Target, a recombinase family protein from Actinomycetes (possibly a single domain of it): MSWASPAQGRRGRPRQCPDEVLARVARLRAAGARLTDICSDMNAAGIATPGGGRTWWPSHVHRLLRTVDGEQQLALARTEVADR

Starting antibody Fv: VH: QVQLVQSGAEVKKPGSSVKVSCKASGGSFSNSVFGWVRQAPGQGLEWVGSVFPIFDILNYARKFQGRVTITADKSSNIAYMELTSLRFEDTAVYYCARREVPKNPDDDDDDDDEKEVWGQGTTVTVSS VL: QSALTQPPSASGSPGQSVTISCTGTYNDVVDFDLVSWYQQHAGKVPKLMIFEVSKRPSGVPDRFSGSKSGNTASLTVSGLQAEDEADYYCSSTNLSTGQKVFGGGTKLTVL

Modelled complex:
């Protein structure tokens, strides 16, 4: 069933995670940050969850990172860490 | 129906190599992580490594680094694991397992499900 | 030695509950938010029973439940039945490294 998507990032509606948010989360995790610390970082920055919620929990982080794009960003970030 | 069918049992000599295949049907081959897990007789499960075919993302357990090569052939929907320089302790059943990776995160816990499918196993016996 | 420690055995009588522990070290390379539990009957392939600590795949009875506290995950099997007699393995995936590890396994006996 085809529905019109919201044209902008309104809170409370599901949206694709912005690439920069995904990359930020992936880099923090590959560097060894705990999931709870990543949540604290996202919450302090006021960044909405991928589903448009206001509060990040560890489940939001690992669900985001276990997506097709999340796996790619994690792999890229791991390579950056290994090359240091 | 999502299924994984593995190649048949192998008897190998020490120092040789084995290549086990895992043919997948159903689901999206490219968007699935294929993991390899082995189990020596009377022992527990041991992770060997994995491949995510869409980006060729490889992860190998440290114990197997340098002896294992995992590949995926998207045109035939077959994942492979090759183990070289075989030793007696490599005698085990080798399983492939498949987890389909979603394109978007799902915030709705009510629909949360994980489908993990295992092949039937391939017995590799290393014997002189 | 596995990075995840399980008791080698556990037992219970029909209708009772049994809990199997899976312990890693704090800040080790494992992710305790991504703990899974597998059931393996003798001679059979492993079956995923729990993922992401506490979630059940479709078709797994709700008498199997998971939880965690700190670096210890737990599988609880309530209403124990004879068919629950099997080996149980925890596993964890470390998103930082891409490594997966299994615990050593627990043989559950139904008395």
């Amino acid at each position: 069933m085809s529905w019109a998507s919201p044209a902008q990032g309104r809170r409370g509606r599901p949206r694709q995670c912005p690439d920069e948010v995904l990359a930020r989360v992936a880099r923090l995790r590959a560097a060894g940050a705990r999931l709870t610390d990543i949540c604290s970082d996202m919450n302090a920055a006021g960044i909405a969850t991928p589903g448009g919620g206001r509060t990040w929990w560890p489940s939001h982080v690992h669900r985001l990172l276990r997506t097709v794009d999340g796996e790619q960003q994690l792999a890229l970030a791991r390579t950056e860490v290994a090359d240091r | 129906q999502v299924q994984l069918v593995q190649s048949g049992a192998e008897v190998k000599k020490p120092g040789s190599s084995v290549k086990v295949s895992c043919k997948a049907s159903g689901g999206s081959f490219s968007n699935s992580v294929f993991g390899w897990v082995r189990q020596a007789p009377g022992q527990g499960l041991e992770w060997v490594g994995s491949v995510f075919p869409i980006f060729d993302i490889l992860n190998y357990a440290r114990k197997f680094q340098g002896r294992v090569t995992i590949t995926a052939d998207k045109s035939s929907n077959i994942a492979y694991m090759e183990l070289t320089s075989l030793r007696f302790e490599d005698t085990a059943v080798y399983y492939c397992a498949r987890r389909e990776v979603p394109k978007n995160p799902d915030d709705d816990d009510d629909d949360d499900d994980e489908k993990e499918v295992w092949g039937q196993g391939t017995t590799v016996t290393v014997s002189s | 030695q596995s990075a995840l420690t399980q008791p080698p055995s556990a037992s219970g009588s029909p209708g009772q509950s049994v809990t199997i522990s899976c312990t890693g070290t704090y800040n080790d390379v494992v992710d305790f938010d991504l703990v899974s539990w597998y059931q393996q009957h003798a001679g059979k392939v492993p079956k995923l029973m729990i993922f992401e600590v506490s979630k059940r795949p479709s078709g797994v009875p709700d008498r199997f439940s998971g939880s965690k506290s700190g670096n210890t995950a737990s599988l609880t099997v309530s209403g124990l039945q004879a068919e629950d007699e099997a080996d149980y393995y925890c596993s964890s995936t470390n998103l930082s490294t891409g490594q997966k590890v299994f615990g050593g396994g627990t043989k559950l006996t139904v008395l």

The site is an arginine-rich surface built mainly from the target's helical stretch between Pro58 and Arg78, with Arg29 and Leu35 alongside and loops around Arg15 and Gly51. At the start, CDR-H2 lies over Val68 and Glu71, the acidic CDR-H3 reaches Arg63 and Arg66, and the VL loops cover Arg29 and His62. Binder residues are labelled VH or VL and numbered sequentially along each chain; unlabelled residues are the target's.

All structures and binding changes here come from computer prediction, not from lab measurement. Each candidate is compared with the parent, meaning the best design so far.

The likely effect of VH V101H is that binding gets much weaker. In the parent, this CDR-H3 valine packs against Thr67 and Val68, and its neighbour VH Pro102 makes a backbone hydrogen bond with Val68. The candidate has no reliable pose, but a larger, more polar ring may not fit so close to the target.

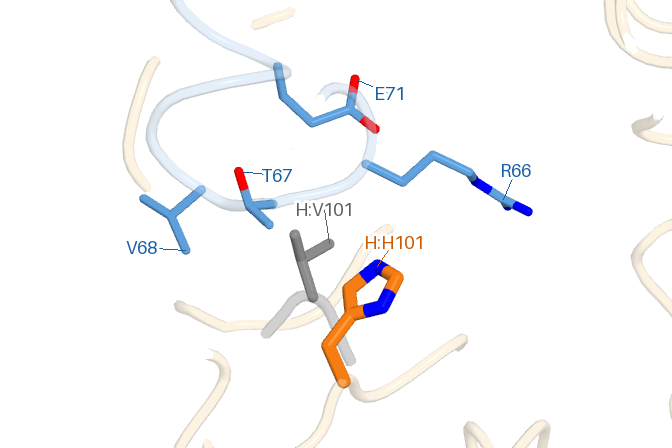
VH V101H overlaid on the parent's pose near Thr67 and Val68, with the old side chain gray, the new one orange and target residues blue. These views use one predicted model apiece and draw its polar contacts as dashes; only those that persist from model to model count as bonds in the text.

Where VL T97N is made, predicted affinity slips. Both threonine and asparagine only graze Arg78 from this CDR-L3 position, while nearby VL Leu95 loses its packing on Arg29. The cost may therefore be indirect, through the shape of the loop.

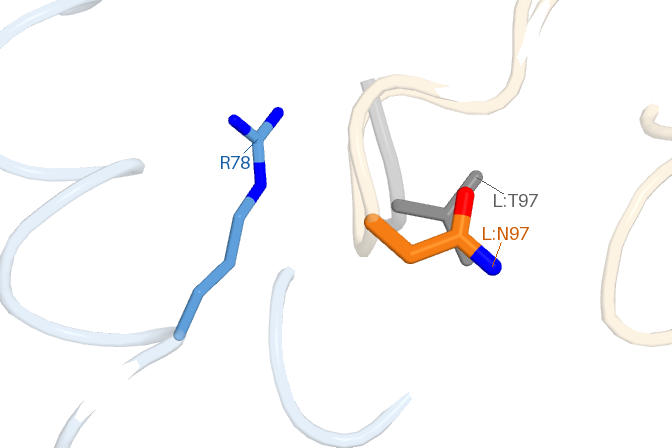
VL T97N beside Arg78.

In the VH F55M variant, the modelled hold on the target is far weaker. The CDR-H2 phenylalanine rests on Val68 and Gln72, and with methionine the complex cannot be placed with confidence. Methionine is also hydrophobic, so what is missing may be the ring's broad, rigid face.

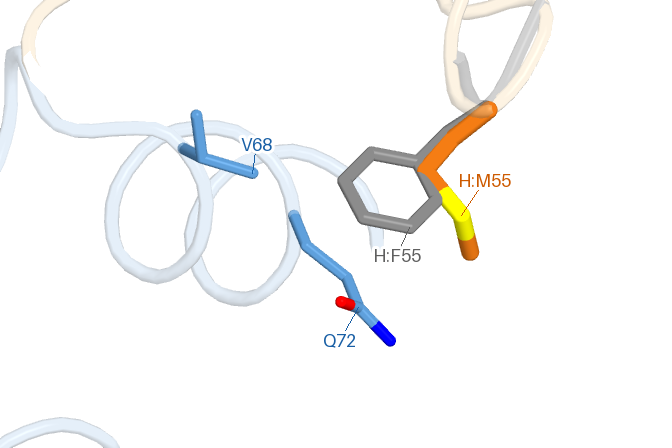
VH F55M with Val68 and Gln72.

VH V101W is a large predicted loss for binding. Again no dependable pose emerges to replace valine's packing on Thr67 and Val68. Tryptophan offers plenty of hydrophobic surface, which suggests that room is the limit here.

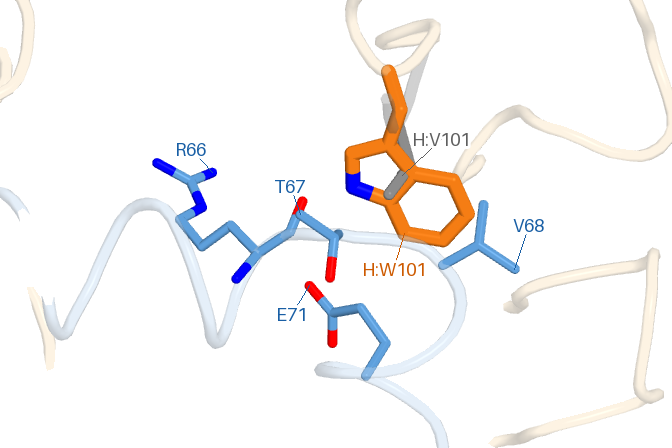
VH V101W overlaid on the parent's pose near Thr67, Val68 and Glu71.

With VH K103L and VL S96T together, the binder is expected to bind much less strongly. The CDR-H3 lysine only brushes Thr67 and Val68, whereas the CDR-L3 serine packs on Arg29 and hydrogen-bonds to its backbone. Threonine's extra methyl could crowd that contact, but the pose is uncertain and neither substitution can be blamed alone.

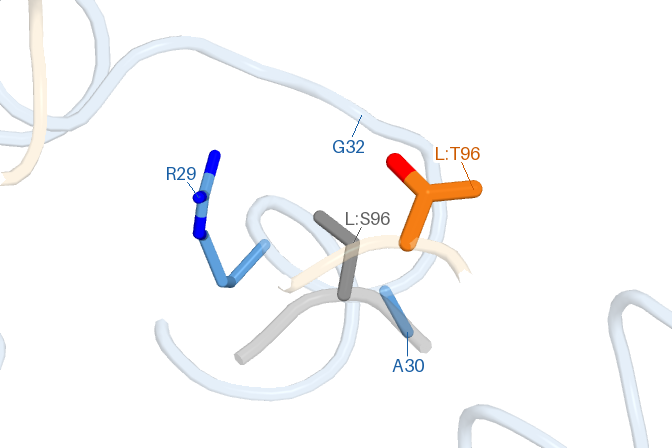
VL S96T overlaid on the parent's pose beside Arg29, Ala30 and Gly32.

When VL E52I is introduced, the computed complex is weaker. The CDR-L2 glutamate packs on His62 and forms a salt bridge with Arg63. No trustworthy pose is found for isoleucine, though giving up a negative charge beside an arginine is a plausible cost.

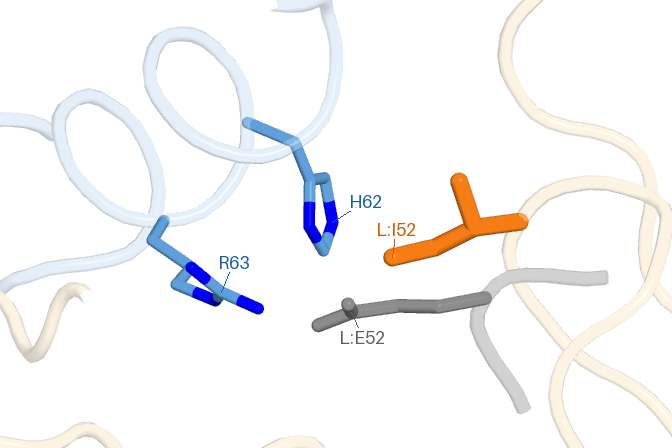
VL E52I next to His62 and Arg63.

The likely effect of VH N104D with VH P105V is that binding gets stronger. In CDR-H3, an asparagine that skims Gln16 and Thr67 becomes an aspartate that forms a salt bridge with Arg15. The valine keeps proline's contact with Thr67 but trades Pro50 and Leu64 for Arg63.

The rest of the loop engages more closely too: VH Asp106 gains a salt bridge with Arg63, VH Asp109 packs on that arginine, and VH Asp107 hydrogen-bonds to His60, although VH Ile54 leaves Val68. Added charge and release from proline's backbone constraint could both help, and their shares cannot be separated. This candidate becomes the parent.

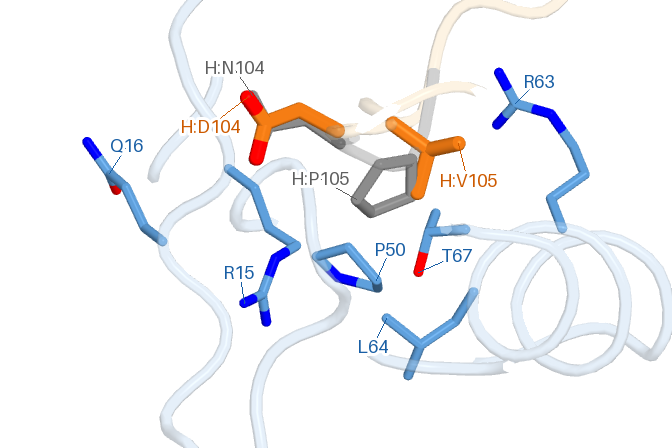
VH N104D and VH P105V with Arg15, Pro50, Arg63 and Thr67.

Where VH F55M is made on this new parent, predicted affinity drops. This time there is a pose to inspect: methionine keeps Gln72 but loses Val68, supporting the idea that the ring is needed to span both. Elsewhere, VL Glu52 gains a salt bridge with Arg66 and VL Leu95 comes off Arg29.

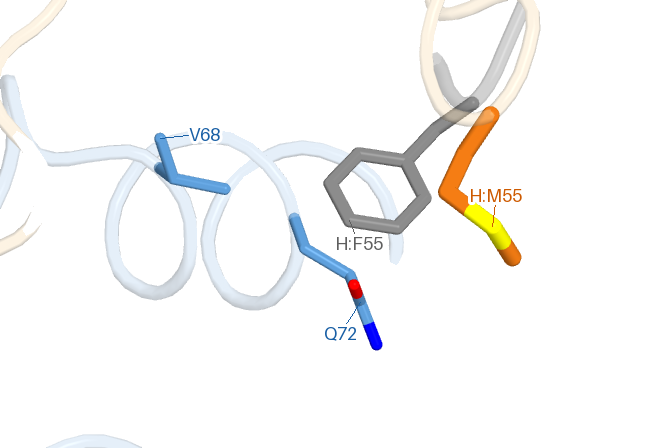
VH F55M beside Val68 and Gln72.

In the variant with VH N59Q and VL L34E, the computed hold is weaker. The CDR-H2 position is only just within reach of Arg78 either way. In CDR-L1, glutamate keeps leucine's contact with His62 and replaces its packing on Arg66 with a salt bridge.

Despite that and small gains elsewhere, VH Asp106 loses its bridge to Arg63, VH Ile57 leaves Glu71, and VL Leu95 leaves His62. Either substitution could be responsible, but a new ion pair does not guarantee a better interface.

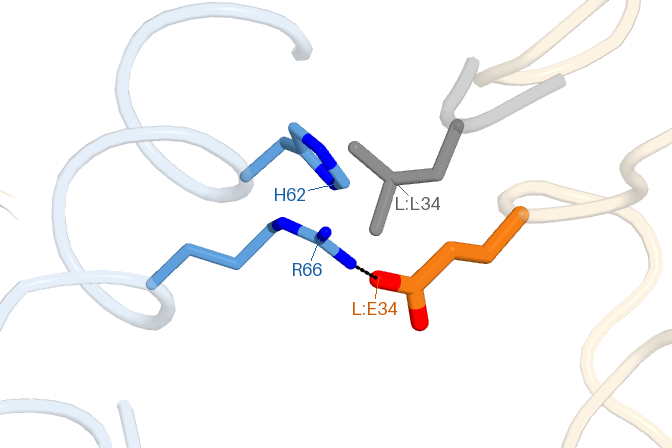
VL L34E with His62 and Arg66.

VL V30Q with VL S96Y is a large predicted loss for binding. In CDR-L1, valine's packing on Arg34 gives way to glancing contacts with Arg29 and Gly32. In CDR-L3, tyrosine lies over Ala30, Ala31 and Gly32 and keeps the main-chain bond to Arg78, but serine's hydrogen bonds to the backbone of Arg29 and Ala30 are gone. A small hydroxyl may suit that spot best, although both changes remove contacts.

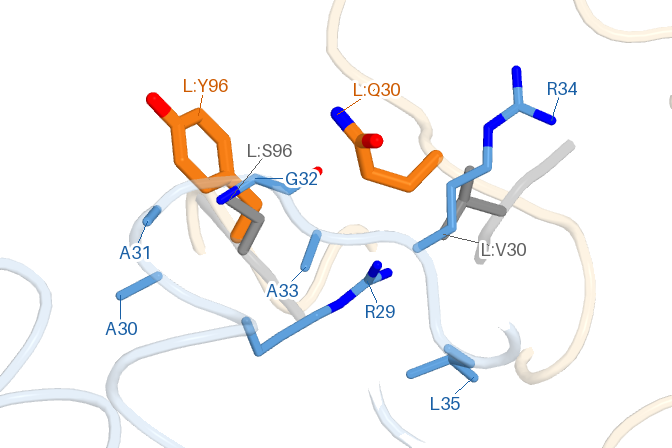
VL V30Q and VL S96Y along the target from Arg29 to Leu35.

If the binder is edited by VL G98Y, it is expected to bind far less strongly. The CDR-L3 glycine hardly meets Arg78, while tyrosine packs on Arg78 and Ala30 and hydrogen-bonds to the Ala30 backbone. However, VH Asp109 and VH Asp112 lose Arg63, and VL Leu34 loses Arg66. The added bulk may shift the Fv, buying peripheral contacts at the expense of central ones.

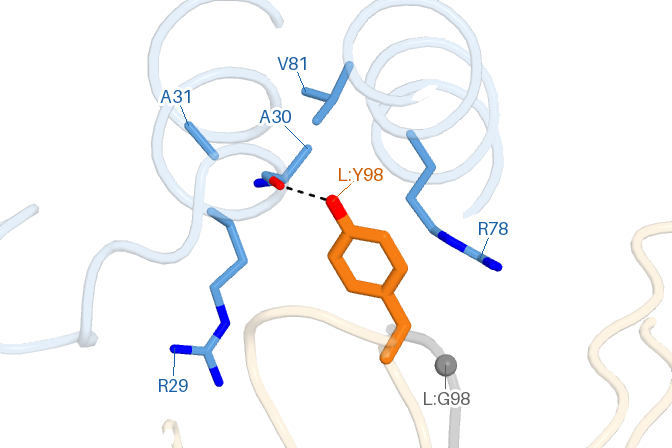
VL G98Y with Ala30 and Arg78.

When VH V101Q is introduced, the modelled complex is much weaker. No convincing pose is found, as with histidine and tryptophan. All are larger than valine and lack its beta branch, so the surface at Thr67 and Val68 probably calls for a compact side chain.

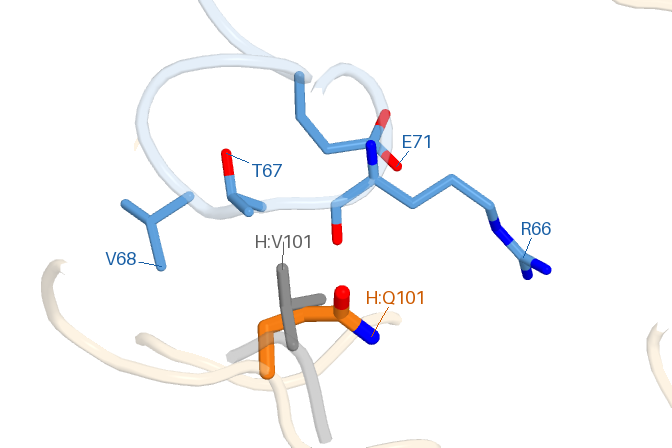
VH V101Q overlaid on the parent's pose near Arg66, Thr67 and Val68.

The likely effect of VH D107E is that binding gets weaker. The CDR-H3 aspartate hydrogen-bonds to Thr49, His60 and the backbone of Gly51 and Gly53. Glutamate adds packing on Pro50 but drops the bonds to His60 and Gly53, while VH Asp106 loses its Arg63 salt bridge and VH Asp109 its Arg63 packing. With the charge unchanged, the extra length is the probable trouble.

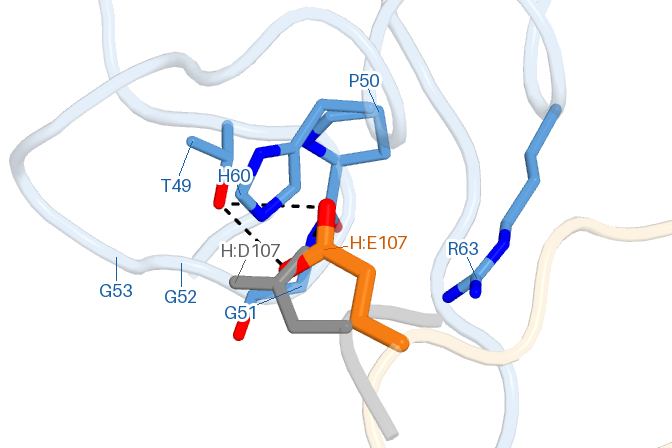
VH D107E beside the Thr49 to Gly53 loop, His60 and Arg63.

Where VL D31E is made, predicted affinity climbs. Both acids form a salt bridge from CDR-L1 to Arg29, and elsewhere VH Arg99 stops packing on Arg66 and VH Asp107 loses its hydrogen bond to His60. The contacts do not clearly explain the gain, though a longer reach may ease the bridge's geometry. This substitution is carried into the parent.

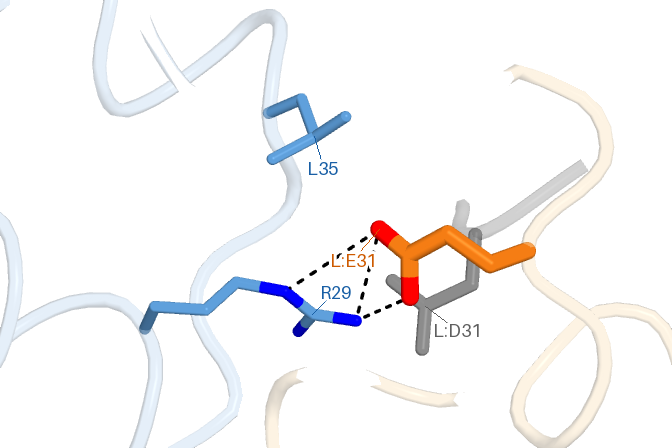
VL D31E with Arg29 and Leu35.

In the VL L95A variant, the modelled hold is far weaker. The CDR-L3 leucine packs among Arg29, His62, Leu65, Arg66 and Leu74. Alanine retains only Arg29 and the main-chain bond to Arg78, and VL Ser96 loses its hydrogen bond to Arg29. Contacts gained elsewhere apparently cannot make up for emptying this partly hydrophobic pocket.

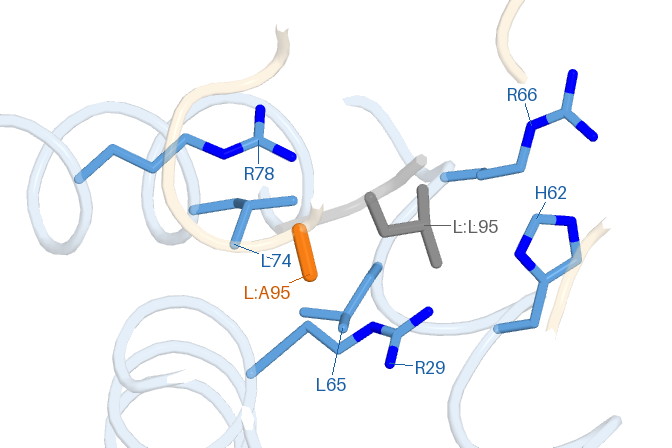
VL L95A among Arg29, His62, Leu65, Arg66 and Leu74.

VH N31F is predicted to be roughly binding-neutral. Phenylalanine packs on Val68, which the CDR-H1 asparagine only skims, and VH Asp107 swaps its bond to Gly53 for one to His60. Other binder residues already cover Val68, so another ring may add little. The parent stays as it is.

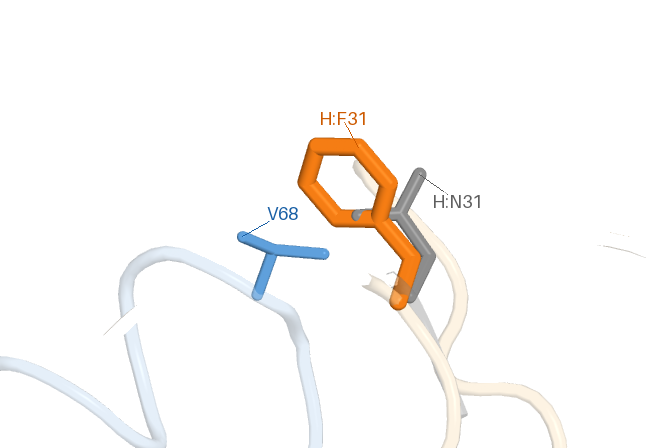
VH N31F beside Val68.

The best design overall carries VH N104D, VH P105V and VL D31E: VH: QVQLVQSGAEVKKPGSSVKVSCKASGGSFSNSVFGWVRQAPGQGLEWVGSVFPIFDILNYARKFQGRVTITADKSSNIAYMELTSLRFEDTAVYYCARREVPKDVDDDDDDDDEKEVWGQGTTVTVSS VL: QSALTQPPSASGSPGQSVTISCTGTYNDVVEFDLVSWYQQHAGKVPKLMIFEVSKRPSGVPDRFSGSKSGNTASLTVSGLQAEDEADYYCSSTNLSTGQKVFGGGTKLTVL

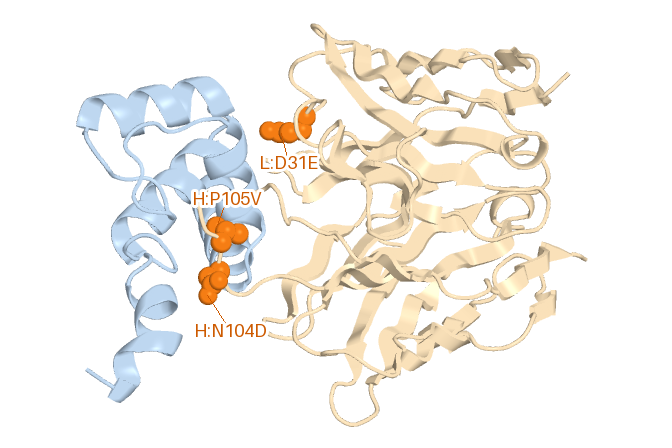
The whole final complex, with the target pale blue, the binder pale orange and side chains that differ from the start as orange spheres.

It is predicted to bind far better than the start, with moderate confidence in the interface. The bridges from VH Asp104 to Arg15 and from VL Glu52 to Arg63 are absent from this final model, while VH Asp106 also reaches Arg13, so individual ion pairs deserve caution.

For this target, the predictions favor well-fitted nonpolar contacts surrounded by acidic side chains. The nonpolar positions are compact VH Val101 against Thr67 and Val68, aromatic VH Phe55 across Val68 and Gln72, and VL Leu95 filling the pocket by Leu65 and Leu74. The acids are VH Asp106 and VH Asp112 at Arg63, VH Glu114 at Arg66 and VL Glu52 beside His62, with VH Asp104 and VH Val105 favored as a pair in that CDR-H3 setting. Length matters as well: glutamate is preferred at VL 31 facing Arg29, but aspartate at VH 107 against the glycine-rich loop.

The models argue against enlarging VH 101, removing the ring at VH 55, shrinking VL 95, or adding bulk at VL 98 and possibly VL 96. They also discourage new contacts that come at the cost of the existing grip on Arg63.